Biochemist: The target is a BON domain-containing protein from the Rhizobium/Agrobacterium group, possibly just one domain of it: MLGFPAFTGHDEPGRQGHSDAATRASVESALHAAADIEAGEITVSISGSYVILEGFVRRRADVERAIEIAEGVVGRGYVRGRLLRR

The starting nanobody is: QVQLQESGGGLVQAGGSLRLSCAASGNTDSIYVMGWYRQAPGKEREFVAAIFDDGYTMYADSVKGRFTISRDNAKNTVYLQMNSLKPEDTAVYYCASNNSDYWGQGTQVTVSS

The two are predicted to dock like this:
Amino acid sequence: MLGFPAFTGHDEPGRQGHSDAATRASVESALHAAADIEAGEITVSISGSYVILEGFVRRRADVERAIEIAEGVVGRGYVRGRLLRR
Amino acid sequence: QVQLQESGGGLVQAGGSLRLSCAASGNTDSIYVMGWYRQAPGKEREFVAAIFDDGYTMYADSVKGRFTISRDNAKNTVYLQMNSLKPEDTAVYYCASNNSDYWGQGTQVTVSS
């Protein structure tokens, strides 16, 4: 048992045992709620067990920040970033 | 730590093609994305195309379908094939890596009508 940090309660399926649509919406909501980045050009999708962030950010540091926010929702190591500075 | 050198720029008539190259040297094991930006006189620099280490590519809307980015891993070199060139593509083209941590000196592309 590696203790995957499923972000919710006991006896649930793993970190992505909920629908992909719900997971995507939660990540989108977290990104848009963050006051320190502009998330309007970031697309969120699900590929296998990973959340994919694709698109553009304003600053180089926002690439890392966007990944950090998404990992807060789905767990460390379950996000792939494909983000560029515009 | 990383040096980038562009080549392949020049003068071409509208409708023509050019192929730009960007060779990377130095600590190239750290590179996970390479790409191209361009800057026309009096305008801000804009993104053109990028290729990630897994082969995923991204393009600006203004160049989709006309430009193709590719990579030769053995040579640490990225190419930008530019077809159907228009006068508005006239700019200095810069190679960049790792989300603009490293930049080349630029190569001029001039598209005449």

Where do they meet?

Structural biologist: Numbering each chain sequentially, the target offers strand residues E54 and G81 to L83, loop residues G55, F56 and L84 to R86, and helical R60 and V63. Every structure and outcome here comes from prediction, not from the bench.

The nanobody's F47, A50, F52 and M58 gather around target L84. In CDR2, D54 forms a salt bridge with target R82, and Y56 hydrogen-bonds to target E54. Framework Y37 bonds to the target backbone at R85, while CDR3's D101 pairs with target R60.

Biochemist: Taking the starting nanobody as the baseline, would N99V in CDR3 make it better?

Structural biologist: Probably, yes. Asparagine hydrogen-bonds to the backbone of target L83 and R85. Valine gives that up to nestle against target R60, V63, L84 and R85, and binder D54 gains a salt bridge to target R80. Arginine's stem is hydrocarbon, so this spot may be greasier than it sounds. N99V enters the baseline.

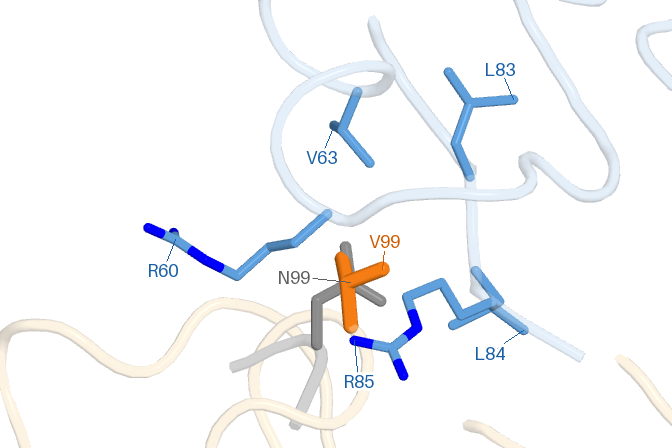
N99V beside target R60, V63 and L83 to R85, with the old side chain gray, the new one orange and target residues blue. Each close-up shows one of several predicted models, with close polar atoms joined by dashes; the discussion ignores those that don't recur across predictions.

Biochemist: Characterise the binding outcome of V99A+D101Y.

Structural biologist: Binding is predicted to suffer. Alanine reaches only target L84, and tyrosine rests against target R60 without aspartate's salt bridge. Binder S100 gains contact with target R85, apparently too little to compensate. Either replacement could be responsible, and neither is kept.

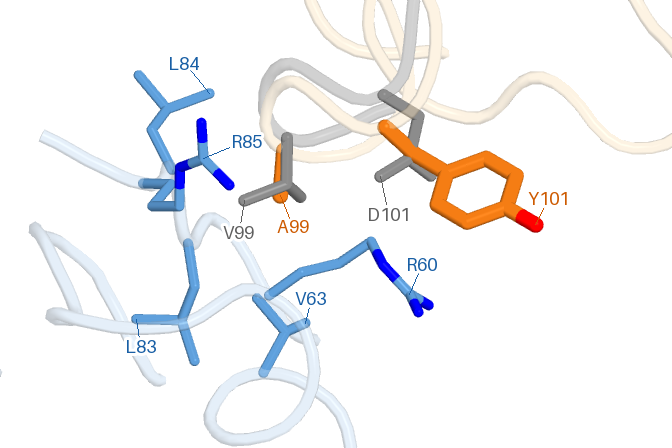
V99A+D101Y with target R60, V63 and L83 to R85.

Biochemist: How does D54L+V99P fare against the baseline?

Structural biologist: It fares far worse in the prediction. Leucine forfeits the salt bridges to target R80 and R82, only grazing R80, while proline retains just target V63. Binder Y56 also leaves target E54 and hydrogen-bonds to R82 instead. Both loops lose contacts, so the blame cannot be divided.

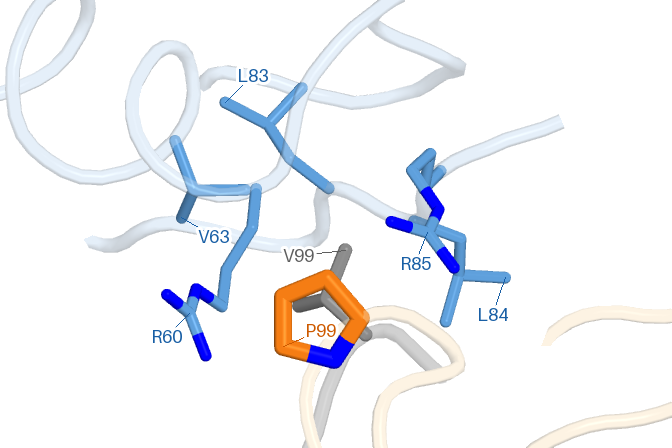
V99P with target R60, V63 and L83 to R85.

Biochemist: Would Y56L in CDR2 be an improvement?

Structural biologist: Probably not; it looks worse. Tyrosine lies against target E54 and R82 and hydrogen-bonds to E54, whereas leucine touches only R82. Binder M58 also loses target E54, and binder D54 loses target R80. The cost may lie in this wider loosening.

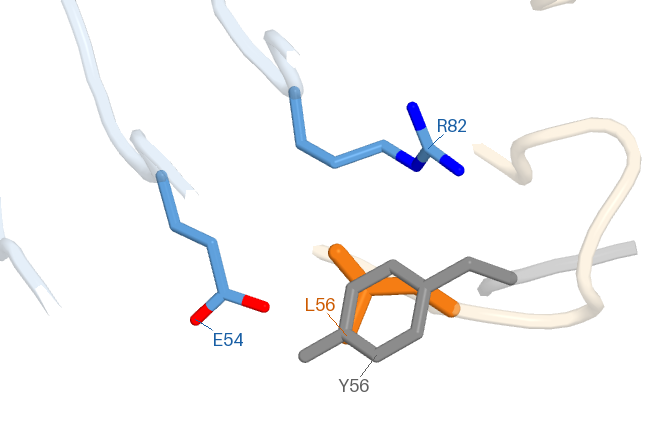
Y56L beside target E54 and R82.

Biochemist: What is the binding outcome of F52H, also in CDR2?

Structural biologist: Predicted binding is severely impaired. Phenylalanine lies against target R82 and L84, but with histidine the model cannot place the nanobody reliably. A smaller, more polar ring may cover those hydrocarbon surfaces poorly.

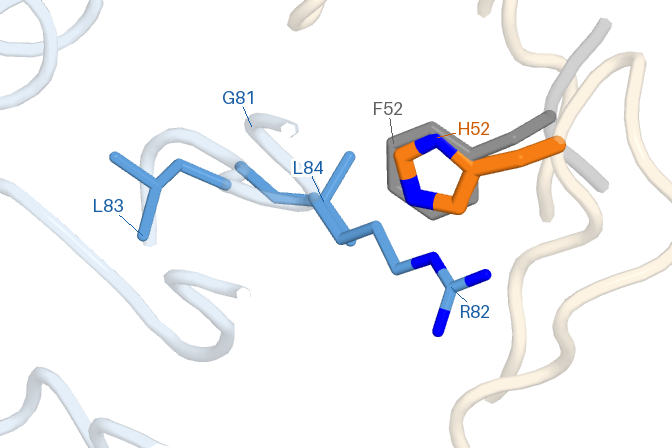
F52H alongside target G81 to L84.

Biochemist: How does F52L compare with the baseline?

Structural biologist: It is predicted to fare far worse, again with no trustworthy arrangement of the complex. Leucine is hydrophobic, so that property alone seems insufficient. Spanning target R82 and L84 probably takes a broad, flat ring.

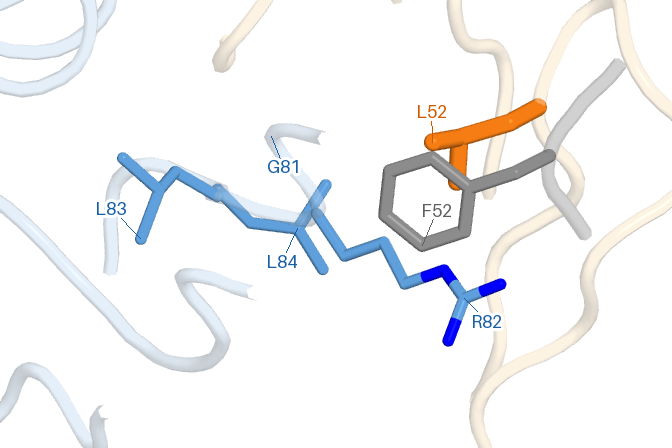
F52L alongside target G81 to L84.

Biochemist: Would D54Y+V99R make the binder better?

Structural biologist: Probably not; it looks far worse, and no dependable binding geometry emerges. Tyrosine removes the charge that pairs with target R80 and R82, while arginine brings bulk and positive charge to valine's place between target R60 and R85. Either could be disruptive.

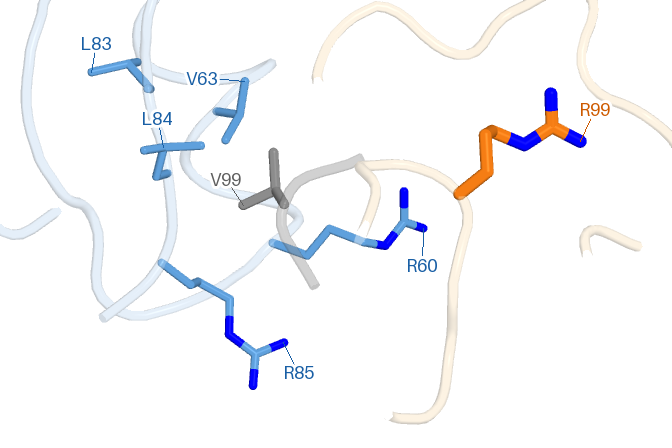
V99R, overlaid on the baseline's pose, with target R60, V63 and L83 to R85.

Biochemist: Characterise the binding outcome of Y32D+S100A.

Structural biologist: Predicted binding is essentially unchanged. In CDR1, Y32 only brushes target V63, and aspartate finds no lasting partner. In CDR3, alanine sits against target R85, which serine hardly reaches, while binder D54 loses target R80. These small shifts may be unimportant or may cancel, and the baseline stays.

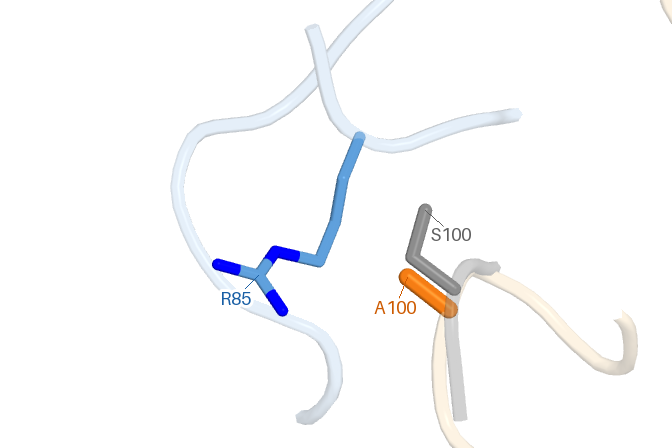
S100A beside target R85.

Biochemist: How does the Y56W candidate fare?

Structural biologist: About equally, by the prediction. Tryptophan still lies against target E54 and R82 but lacks tyrosine's hydrogen bond to E54. That suggests the bond is dispensable, though the larger ring offers no clear gain. Y56 stays.

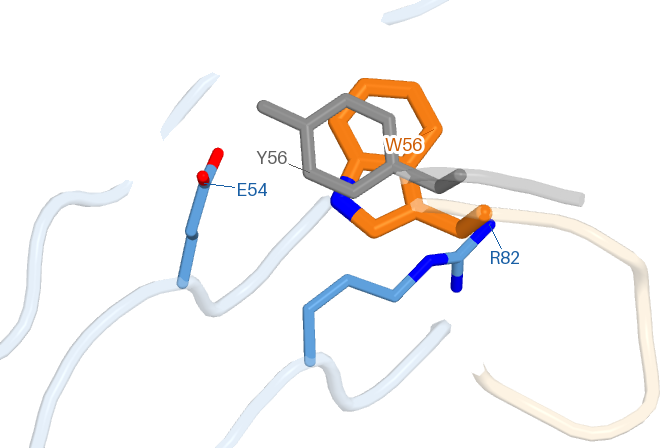
Y56W beside target E54 and R82.

Biochemist: Would T28I+V99N improve on the baseline?

Structural biologist: Probably not; it looks worse. CDR1 position 28 has no stable target contact with either side chain. Asparagine at 99 trades valine's packing for a hydrogen bond to the backbone of target L83. Since N99V helps by itself, its reversal is the likely cause.

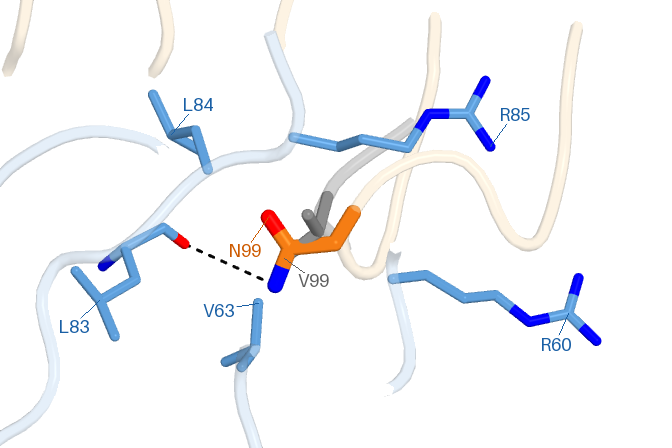
V99N with target R60, V63 and L83 to R85.

Biochemist: What is the binding outcome of V33L+Y56R?

Structural biologist: Binding is predicted to be badly impaired, with the nanobody's placement left uncertain. CDR1's V33 touches target L84, where a longer leucine might crowd the fit. Arginine replaces the ring lying on target E54 and R82, and might be repelled by R82. This candidate cannot separate those explanations.

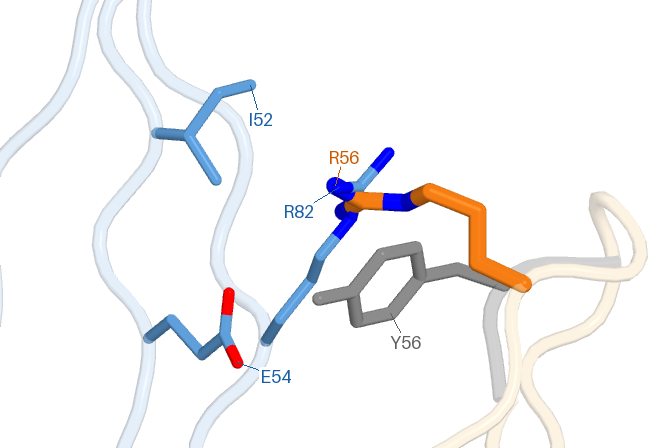
Y56R, overlaid on the baseline's pose, with target I52, E54 and R82.

Biochemist: How does S100Q fare against the baseline?

Structural biologist: It fares better in the prediction. Where serine just skims target R85, the longer glutamine lies along it and hydrogen-bonds to its backbone. That seems to outweigh binder A50 losing target L84 and binder M58 losing target E54. S100Q joins N99V in the baseline.

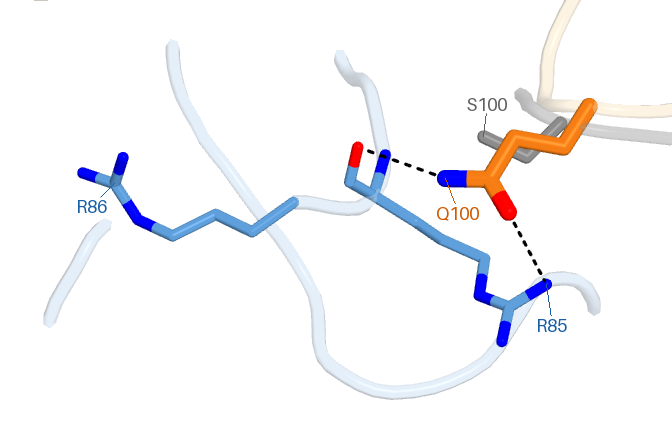
S100Q beside target R85 and R86.

Biochemist: Would Q100Y make the binder better?

Structural biologist: Probably not; it looks far worse. Tyrosine retains both the packing and the backbone hydrogen bond at target R85, and adds contact with target L84. The contacts don't explain the drop, though a rigid ring may fit less comfortably than flexible glutamine.

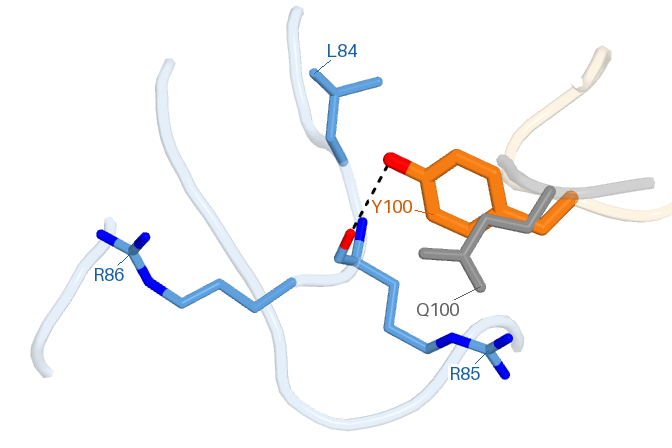
Q100Y beside target L84, R85 and R86.

Biochemist: Characterise the binding outcome of F52W+D101R.

Structural biologist: Predicted binding improves. Tryptophan covers target R82 and L84, as phenylalanine does, with a broader ring. Arginine at 101 rests against target R60, putting like charges together in place of a salt bridge, and binder M58 loses target G55. The larger ring might offset an electrostatic cost, but neither replacement is tested alone. Both enter the baseline.

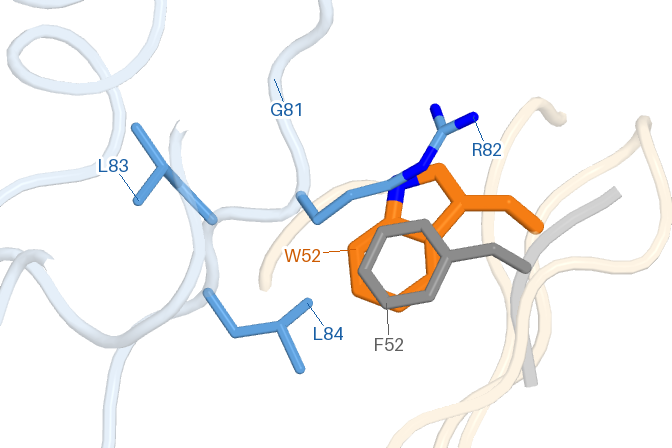
F52W alongside target G81 to L84.

Biochemist: How does Y56P compare with that baseline?

Structural biologist: It is predicted to fare about equally. Proline touches target R82 but gives up all of tyrosine's contact with target E54, so that contact appears optional here. The contacts don't say why proline is tolerated when leucine is not, although their baselines differ. Y56 is retained.

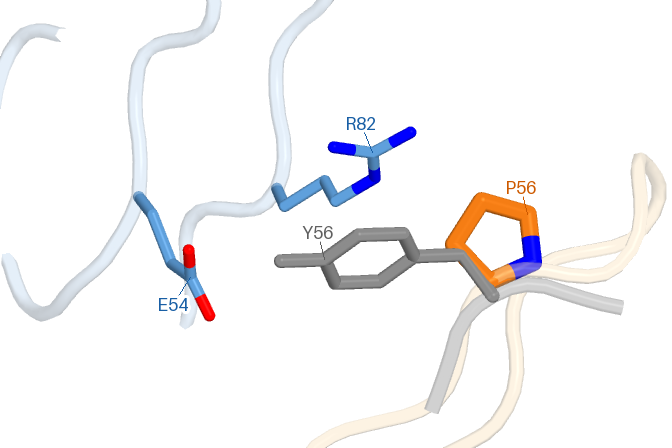
Y56P beside target E54 and R82.

Biochemist: Would D54E+N98T be an improvement?

Structural biologist: Probably not; it looks far worse. The binder's new glutamate preserves the salt bridge to target R82, and threonine in CDR3 grazes target R60 just as asparagine does. However, binder Q100 loses hydrogen bonds it makes in this baseline, to target R85 and the backbone of R86. A shift in CDR3 could be the cause, but neither replacement can be singled out.

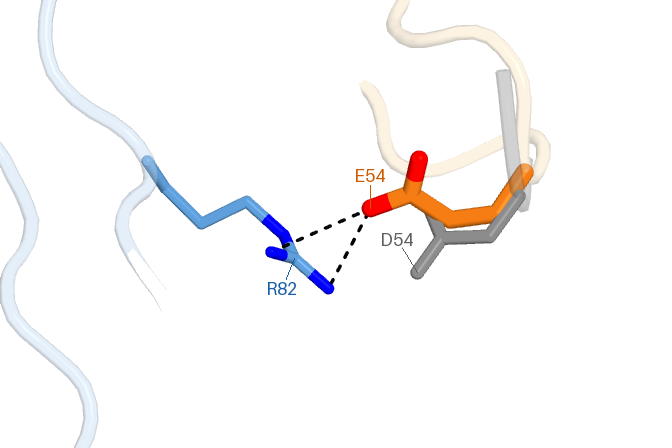
D54E beside target R82.

Biochemist: What is the binding outcome of W52T?

Structural biologist: Predicted binding is greatly impaired, and the model settles on no convincing complex. Threonine is probably too small to cover target R82 and L84 as tryptophan does. Together with histidine and leucine, it points to a need for a large aromatic side chain.

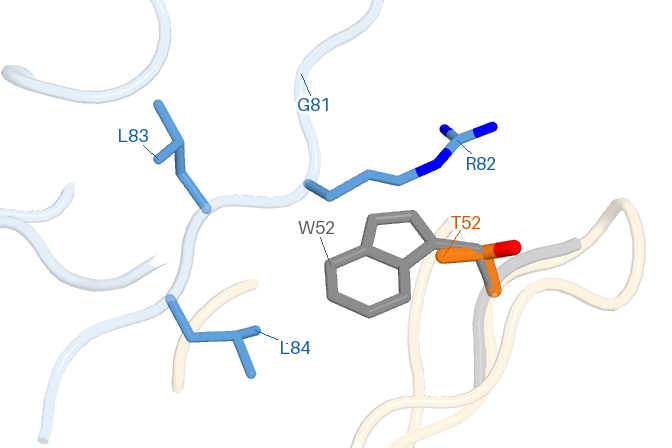
W52T, overlaid on the baseline's pose, with target G81 to L84.

Biochemist: Which design comes out best overall?

Structural biologist: The one carrying F52W+N99V+S100Q+D101R. Its interface is confidently modelled, and it is predicted to bind far better than the starting nanobody: QVQLQESGGGLVQAGGSLRLSCAASGNTDSIYVMGWYRQAPGKEREFVAAIWDDGYTMYADSVKGRFTISRDNAKNTVYLQMNSLKPEDTAVYYCASNVQRYWGQGTQVTVSS

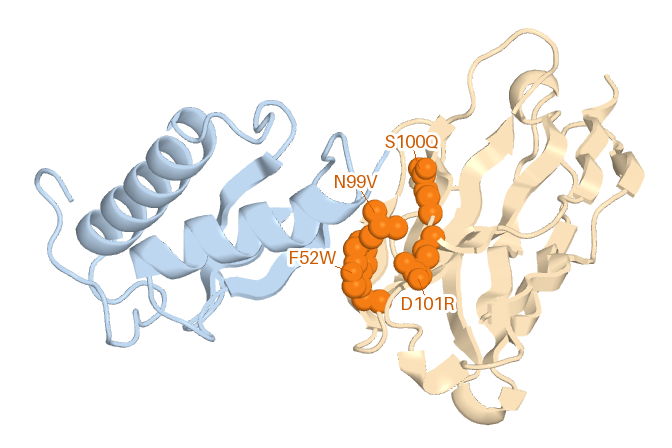
The whole final complex, with the target pale blue, the binder pale orange and side chains that differ from the start as orange spheres.

Biochemist: What does this target want from a binder?

Structural biologist: The predictions favor hydrophobic cover around target L84, supplied by binder V33, F47, W52, M58 and V99. Binder position 52 does best with a large aromatic spanning target R82 and L84, and position 99 with a compact, branched hydrophobe reaching target R60 and V63 as well.

They also favor hydrogen bonds to the target's tail. Glutamine at binder position 100 engages target R85 and R86, while framework Y37 and R45 bond to the backbone there. Aspartate at binder position 54, paired with target R82, seems worth keeping, though it is only ever replaced alongside something else. Binder position 56 accepts tyrosine, tryptophan or proline, and the best design does without a salt bridge from position 101 to target R60.

The predictions argue against histidine, leucine or threonine at binder position 52, leucine at 56, asparagine at 99 and tyrosine at 100. Alanine, proline or arginine at 99 and arginine at 56 are suspect too, but appear only in paired replacements.